A tryptophan on a β-strand is the landmark of this site on the target, a nuclear transport factor 2 family protein. Valines, leucines and a methionine share the strands with it, along with several charged residues.

Target sequence: MTDHRALAQWIAGYRRAWESNAPADILALFTEEAEYRTEPYSDPWTGHTEILAEWLSAADEPGETSFEWTTLVRDDQVAVVEATTVYALGPRYRNLWVIRLAPDGRASAFTEWWMEEPGEA

Starting design, a 68-residue minibinder: MSEAELFKALKKRLEEATSKEEAQEVIDIKENVIQENLDETGKFDAETAELIAVYAYFDIQFEWFLKR

Folding the sequences together gives this model.
């Protein structure tokens, strides 16, 4: 079973990398041959060089953001997480994350699937 | 039909739905796919995890459809 503390630590690191866009923070999240997808069944970014390049090319200026997350399901290697991200100036996103953790706590696979919430209900 | 093709087809059907009944049909189909996969594998793994995420996606989209 994926240790809840290991998952929470990984997500805290992900928050740091998202806010910093520092290469060291980004690469600390991933094994050397990790796969990063932005939608299920898509071709992944594979490995540190590709992940870093794509992350930085797509990086926003997130400013002050917050998110809350809950685990939908997990076992000893993989978790499916639902999150809500709120930007200070606007959009809210619902996210589905699939995170496969290696024994050392880095992700060997990550799917970050975000969906912009429609306007006020 | 592959899982990716099924996902694409269900996504299109939900986007085109104009009634609760049409949207519910998509939800019913995806619920059956979850149960069939659980019955066949009996294990949770990375492929099953992505499938679960896809199914949660449809629940979210249906939630937003109902709020329209």
């Amino acid at each position: 079973m994926t240790d809840h503390r290991a998952l929470a630590q990984w997500i805290a690191g992900y928050r740091r990398a998202w806010e910093s866009n520092a290469p060291a923070d980004i690469l600390a999240l991933f094994t050397e041959e990790a796969e990063y997808r932005t939608e299920p069944y898509s071709d992944p970014w594979t490995g540190h060089t590709e992940i870093l390049a794509e992350w930085l090319s797509a990086a926003d200026e997130p400013g002050e953001t917050s998110f809350e997350w809950t685990t939908l399901v997990r076992d000893d290697q993989v978790a499916v997480v639902e999150a809500t991200t709120v930007y200070a100036l606007g959009p809210r996103y619902r996210n589905l994350w699939v995170i496969r953790l290696a024994p050392d706590g880095r992700a060997s696979a990550f799917t970050e699937w975000w969906m912009e919430e429609p306007g006020e209900a | 039909m592959s899982e990716a093709e099924l996902f694409k087809a269900l996504k299109k059907r939900l986007e085109e739905a104009t009634s609760k009944e049409e949207a519910q049909e998509v939800i019913d189909i995806k619920e059956n796919v979850i149960q069939e996969n659980l019955d066949e594998t009996g294990k949770f793994d990375a492929e099953t995890a992505e499938l679960i995420a896809v199914y949660a996606y449809f629940d979210i989209q249906f939630e937003w459809f109902l709020k329209r």

The binder's third helix lies across the strands, including that tryptophan, W113, while its first helix meets the target loop carrying P40 and Y41. All structures and effects here come from a prediction model, and no binding was measured. Each mutant is made from the best design so far, called the template.

## Mutant 1: F44W+E50P+E63Q

Binder loop residue F44 rests on target V73, R74, D75, V78 and V80, while E50 and E63 in helix 3 make only glancing contacts. Once these mutations are introduced, the predicted interaction persists essentially unaltered, so the template stays. W44 loses target V80, P50 meets target Y41, Q63 has no lasting partner, and binder A53 gains target W113. Small gains and losses may cancel.

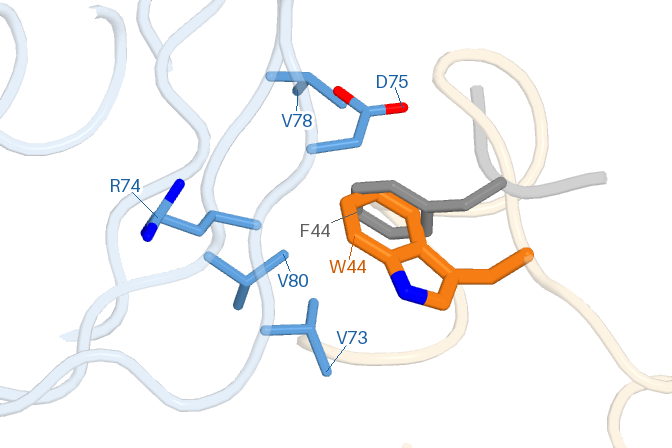
F44W beside target V73, R74, D75, V78 and V80, with the old side chain gray, the new one orange and target residues blue. Here and below, any dashes link polar atoms that lie close in one sampled model; the discussion ignores those that don't recur across predictions.

## Mutant 2: F7L+F44W+V54T

Binder F7, in helix 1, touches target E39, Y41 and W113; V54, in helix 3, touches target P40 and W113; and F44 covers the patch around target V73. In this model, the mutations appear to leave the binder worse at binding. L7 loses steady contact, T54 keeps only target W113, and W44 again misses target V80. Lost nonpolar packing probably outweighs new bonds from binder A46 and E50 to target R100.

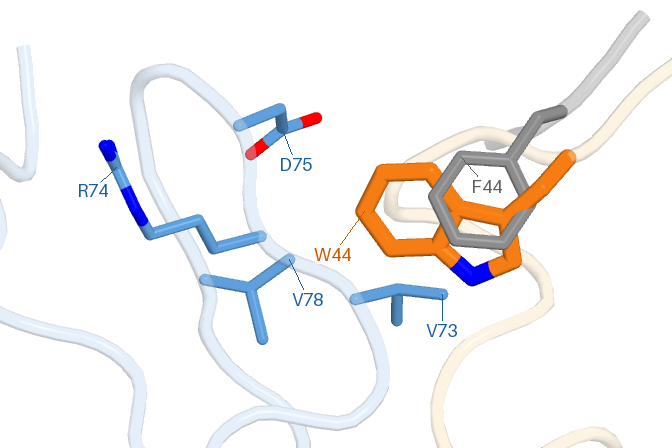
F44W near target V73, R74, D75 and V78, with the old binder laid onto the new pose.

## Mutant 3: Y57E

Binder Y57, in helix 3, lies against target W113 and M115. The predicted interaction between the target and the Y57E variant benefits, and this becomes the template. E57 still touches M115 and now hydrogen-bonds to W113, whose indole NH is a plausible reason that a carboxylate suits this spot.

Shifts elsewhere may contribute. Binder E50 gains a salt bridge to target R100, A46 a backbone hydrogen bond to target D75, and A53 contact with target V80. Meanwhile, binder F7, K11 and F44 lose target W113, E39 and R74, respectively.

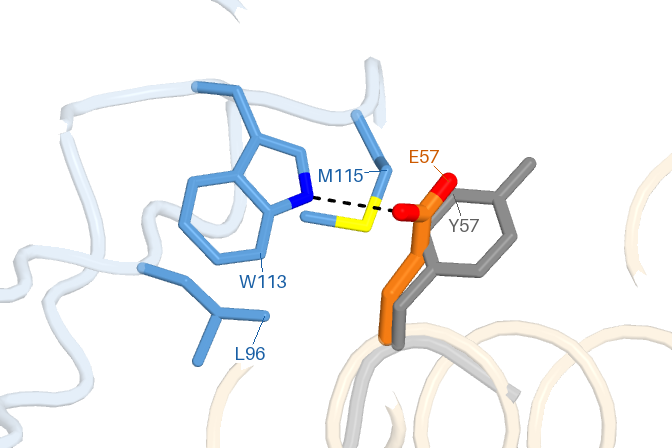
Y57E with target L96, W113 and M115.

## Mutant 4: A46D+E50N+W64E

Along helix 3, binder A46 contacts target D75 and V78, E50 pairs with target R100, and W64 spans target R94 and M115 through P118. Predicted affinity after these mutations stands far below that of the template. The model cannot place the binder reliably, so new contacts are unknown. Losing the broad tryptophan ring is a plausible cause, though this mutant cannot isolate it.

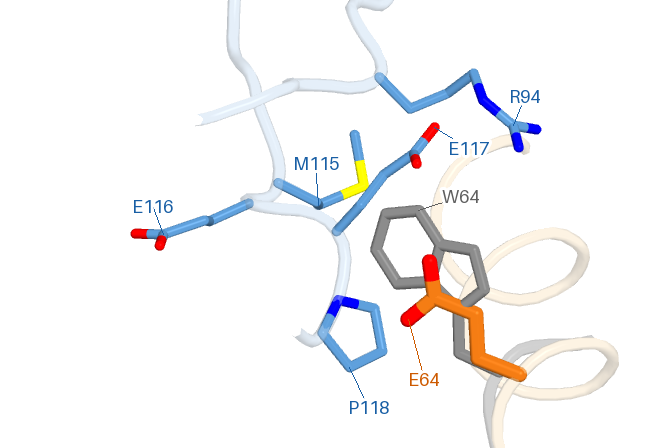
W64E, overlaid on the template's pose, with target R94 and M115 through P118.

## Mutant 5: V54L+A56L+E63D

Binder V54 now touches target P40 and Y41, A56 touches target L96, and E63 forms a salt bridge with target R94. This variant, modelled in complex with the target, is seemingly a much weaker binder. No dependable pose emerges. The leucines may crowd a close-fitting helix face, and aspartate may be too short to reach the arginine.

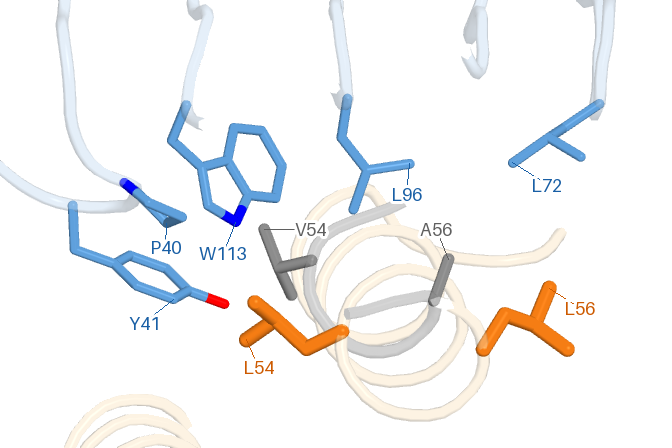
A56L and V54L, overlaid on the template's pose, with target P40, Y41, L96 and W113.

## Mutant 6: F7Y+E57G+W64N

Binder F7 rests on target P40 and Y41, E57 bonds to target W113, and W64 covers the patch around target M115. Versus the template, this mutant is predicted to bind far worse. Its placement is uncertain. Glycine and asparagine both shrink contacting side chains, and glycine may also destabilize helix 3.

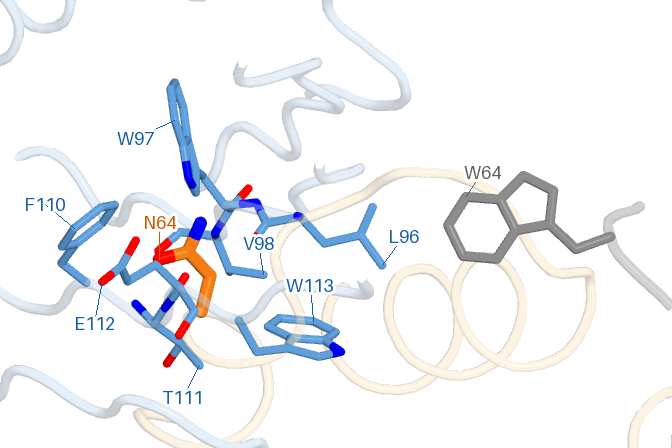
W64N, overlaid on the template's pose, with target L96, V98, T111 and W113.

## Mutant 7: A4L+F44L+E63Y

Binder A4 touches target Y41, F44 touches target V73, and E63 pairs with target R94. Once these mutations are introduced, the computed interaction weakens sharply. No trustworthy complex remains to inspect. Tyrosine cannot preserve the salt bridge, but a poor fit of either leucine could also be responsible.

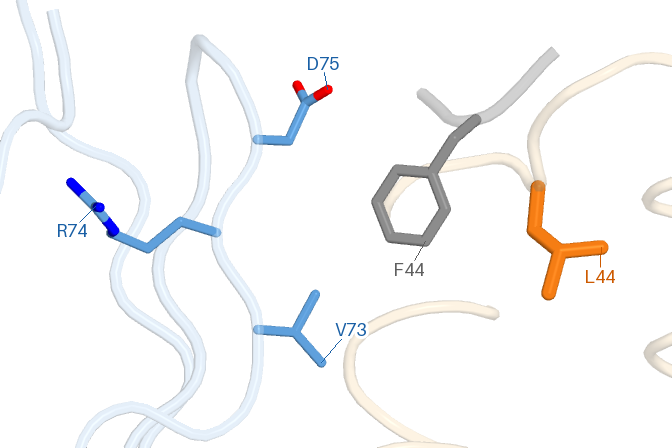
F44L, overlaid on the template's pose, with target V73, R74 and D75.

## Mutant 8: L51V+A56E+E63G

Binder L51 grazes target Y41, A56 sits on target L96, and E63 pairs with target R94. In this model, the mutations appear to leave the binder far worse at binding. The pose is unresolved. Placing a charge against leucine is probably costly, as may be trading a salt bridge for flexible glycine.

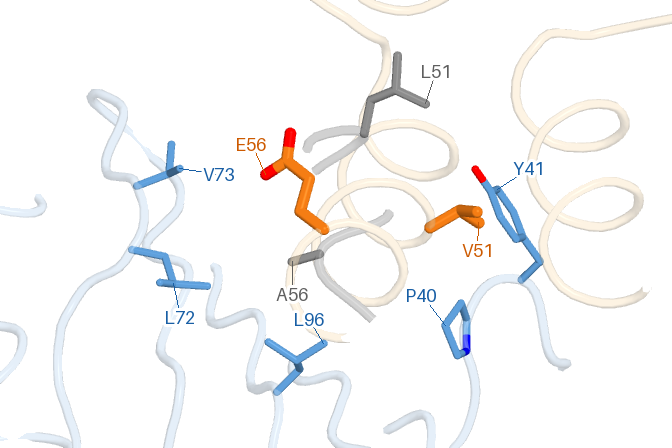
A56E and L51V, overlaid on the template's pose, with target Y41, V73 and L96.

## Mutant 9: A49H+A53I+Q61V

Binder A49 lightly brushes target V73, V78 and V80, A53 rests on target V80, and Q61 just reaches target M115. The predicted interaction between the target and this variant suffers greatly. The model settles on no clear arrangement. The alanines may allow helix 3 to approach the strands closely, whereas larger side chains would hold it away.

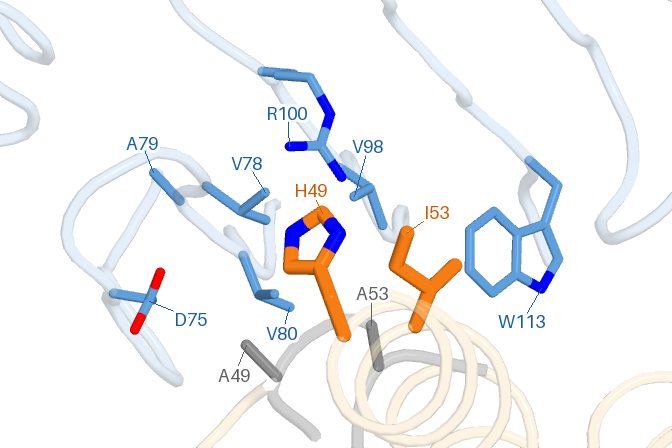
A53I and A49H, overlaid on the template's pose, with target V78, V80 and V98.

## Mutant 10: F7Y+E57G+F62L

Binder F7 contacts target P40 and Y41, E57 contacts target W113 and M115, and F62 has no regular target partner. Predicted affinity after these mutations stands far below that of the template. Again there is no reliable pose, even with binder W64 retained. E57G, which removes the hydrogen-bonding carboxylate, is a likely cause, but F7Y is also shared with mutant 6.

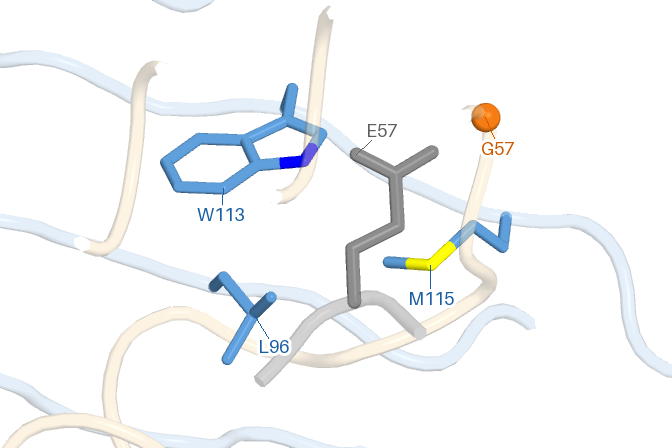
E57G, overlaid on the template's pose, with target L96, W113 and M115.

## Mutant 11: E3Y+F7Y+E50M

Binder E3 and F7 both lean on target Y41, while E50 pairs with target R100. Modelled in complex with the target, this variant is seemingly a stronger binder, and it becomes the template. Y3 only skims target Y41, Y7 keeps target P40 and Y41, and binder A46 loses its bond to target D75.

M50 exchanges the salt bridge for packing against target Y41 and V98. A flexible nonpolar chain plausibly suits that surface, although no single mutation can take the credit. Since Y7 is tolerated here, E57G looks more suspect in mutants 6 and 10.

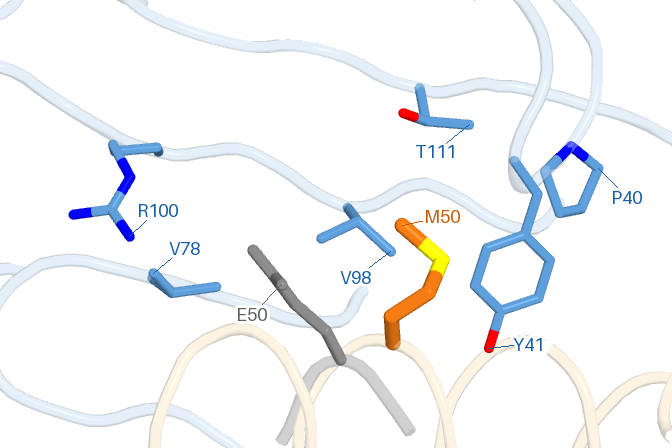
E50M with target Y41, V98, R100 and T111.

## Mutant 12: S2T+S19T+A46D

Binder loop residues S2 and S19 have no steady target contacts, and A46, early in helix 3, grazes target R100. Versus the template, this mutant is predicted to bind better, and all three mutations carry forward. Neither threonine engages the target, but D46 forms a salt bridge with the arginine that E50M left unpaired, the likeliest source of the gain. The loss in mutant 4, which included A46D, may therefore reflect its other mutations.

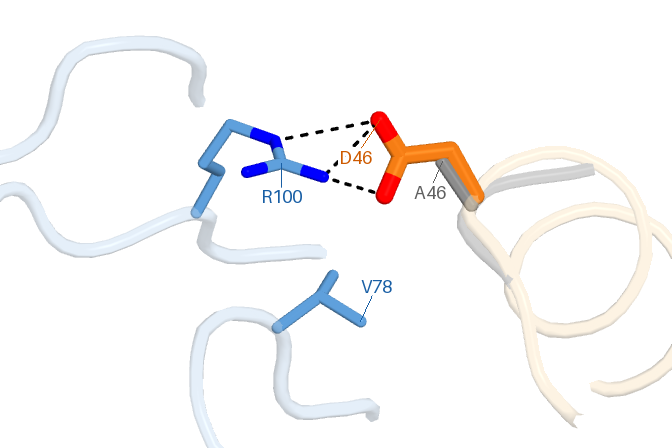
A46D with target V78 and R100.

## Mutant 13: M50D+V54I+W64D

Binder M50 touches target Y41, V98 and T111; V54 touches target P40, Y41 and W113; and W64 covers the patch around target M115. Once these mutations are introduced, the predicted interaction weakens greatly. The binder has no convincing placement. Replacing two large nonpolar side chains with short acids probably sacrifices packing, while the effect of isoleucine cannot be separated.

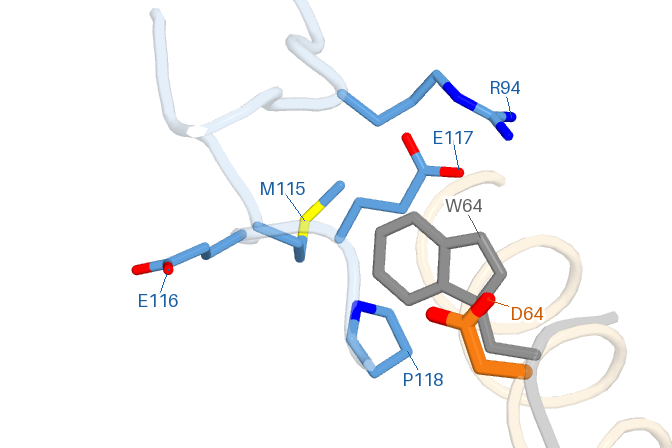
W64D, overlaid on the template's pose, with target R94 and M115 through P118.

## Mutant 14: W64E

Binder W64 lies across target R94, M115, E116, E117 and P118. In this model, W64E appears to leave the binder far worse at binding. E64 retains only target P118. Glutamate lacks the ring's broad surface and may be repelled by target E116 and E117. This isolated change suggests that losing W64 could suffice to explain mutants 4, 6 and 13.

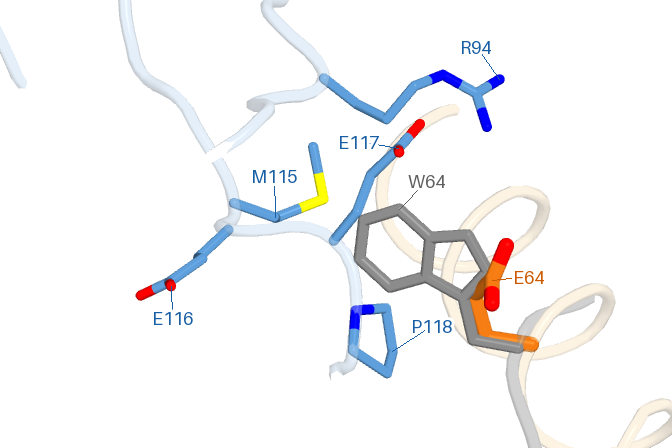
W64E with target R94 and M115 through P118.

## Mutant 15: F44L+L51F+A53R

Binder F44 covers target V73, R74, D75 and V78, L51 grazes target Y41, and A53 sits on target V80. The predicted interaction between the target and this variant suffers severely. Its contacts cannot be read with confidence. Arginine may be too bulky at position 53, as isoleucine may be in mutant 9, though F44L also recurs from mutant 7.

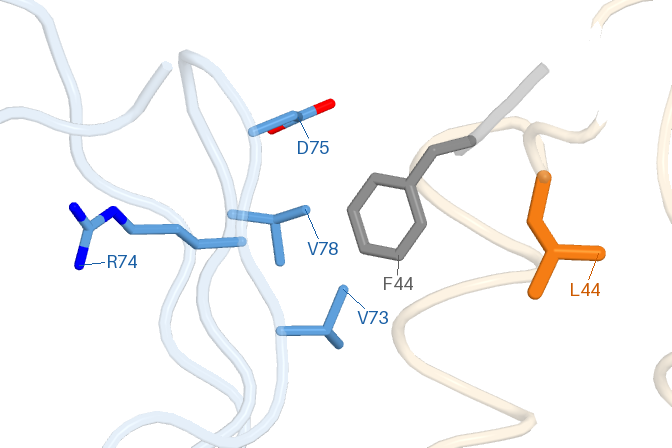
F44L, overlaid on the template's pose, with target V73, R74, D75 and V78.

## Mutant 16: D46A

Binder D46 forms the salt bridge with target R100. Predicted affinity after D46A stands below that of the template. A46 scarcely reaches the arginine. Because both threonines remain, this reversal supports the charge pair as the reason for the gain in mutant 12.

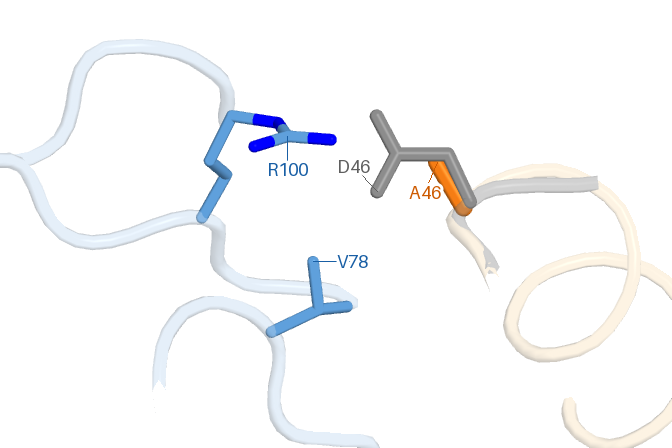
D46A with target V78 and R100.

## What the target wants

The best design is mutant 12, which carries S2T+E3Y+F7Y+S19T+A46D+E50M+Y57E. It is predicted to bind far better than the start, with a confidently modelled interface.

Final sequence: MTYAELYKALKKRLEEATTKEEAQEVIDIKENVIQENLDETGKFDDETAMLIAVYAEFDIQFEWFLKR

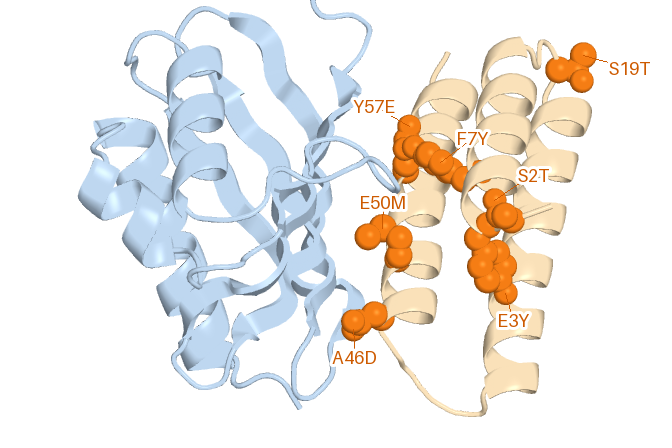
The final complex, with the target pale blue, the binder pale orange and side chains that differ from the start as orange spheres.

The predictions favor a close-fitting, largely nonpolar helix with a few well-placed acids. Single mutations give the firmest support: tryptophan at binder position 64 for the patch around target M115, glutamate at 57 for target W113, and aspartate at 46 for target R100.

Contacts and combined mutations suggest the rest. Binder A4, Y7, M50 and V54 provide packing around target Y41, aromatic F44 and aliphatic I52 cover target V73, I60 meets target L96 and M115, and E63 pairs with target R94. Small side chains seem preferred at binder positions 49, 53 and 56, facing target V78, V80 and L96. The predictions argue against bulk or charge at those three positions, glycine at 57 and, most clearly, a small polar or acidic replacement for binder W64.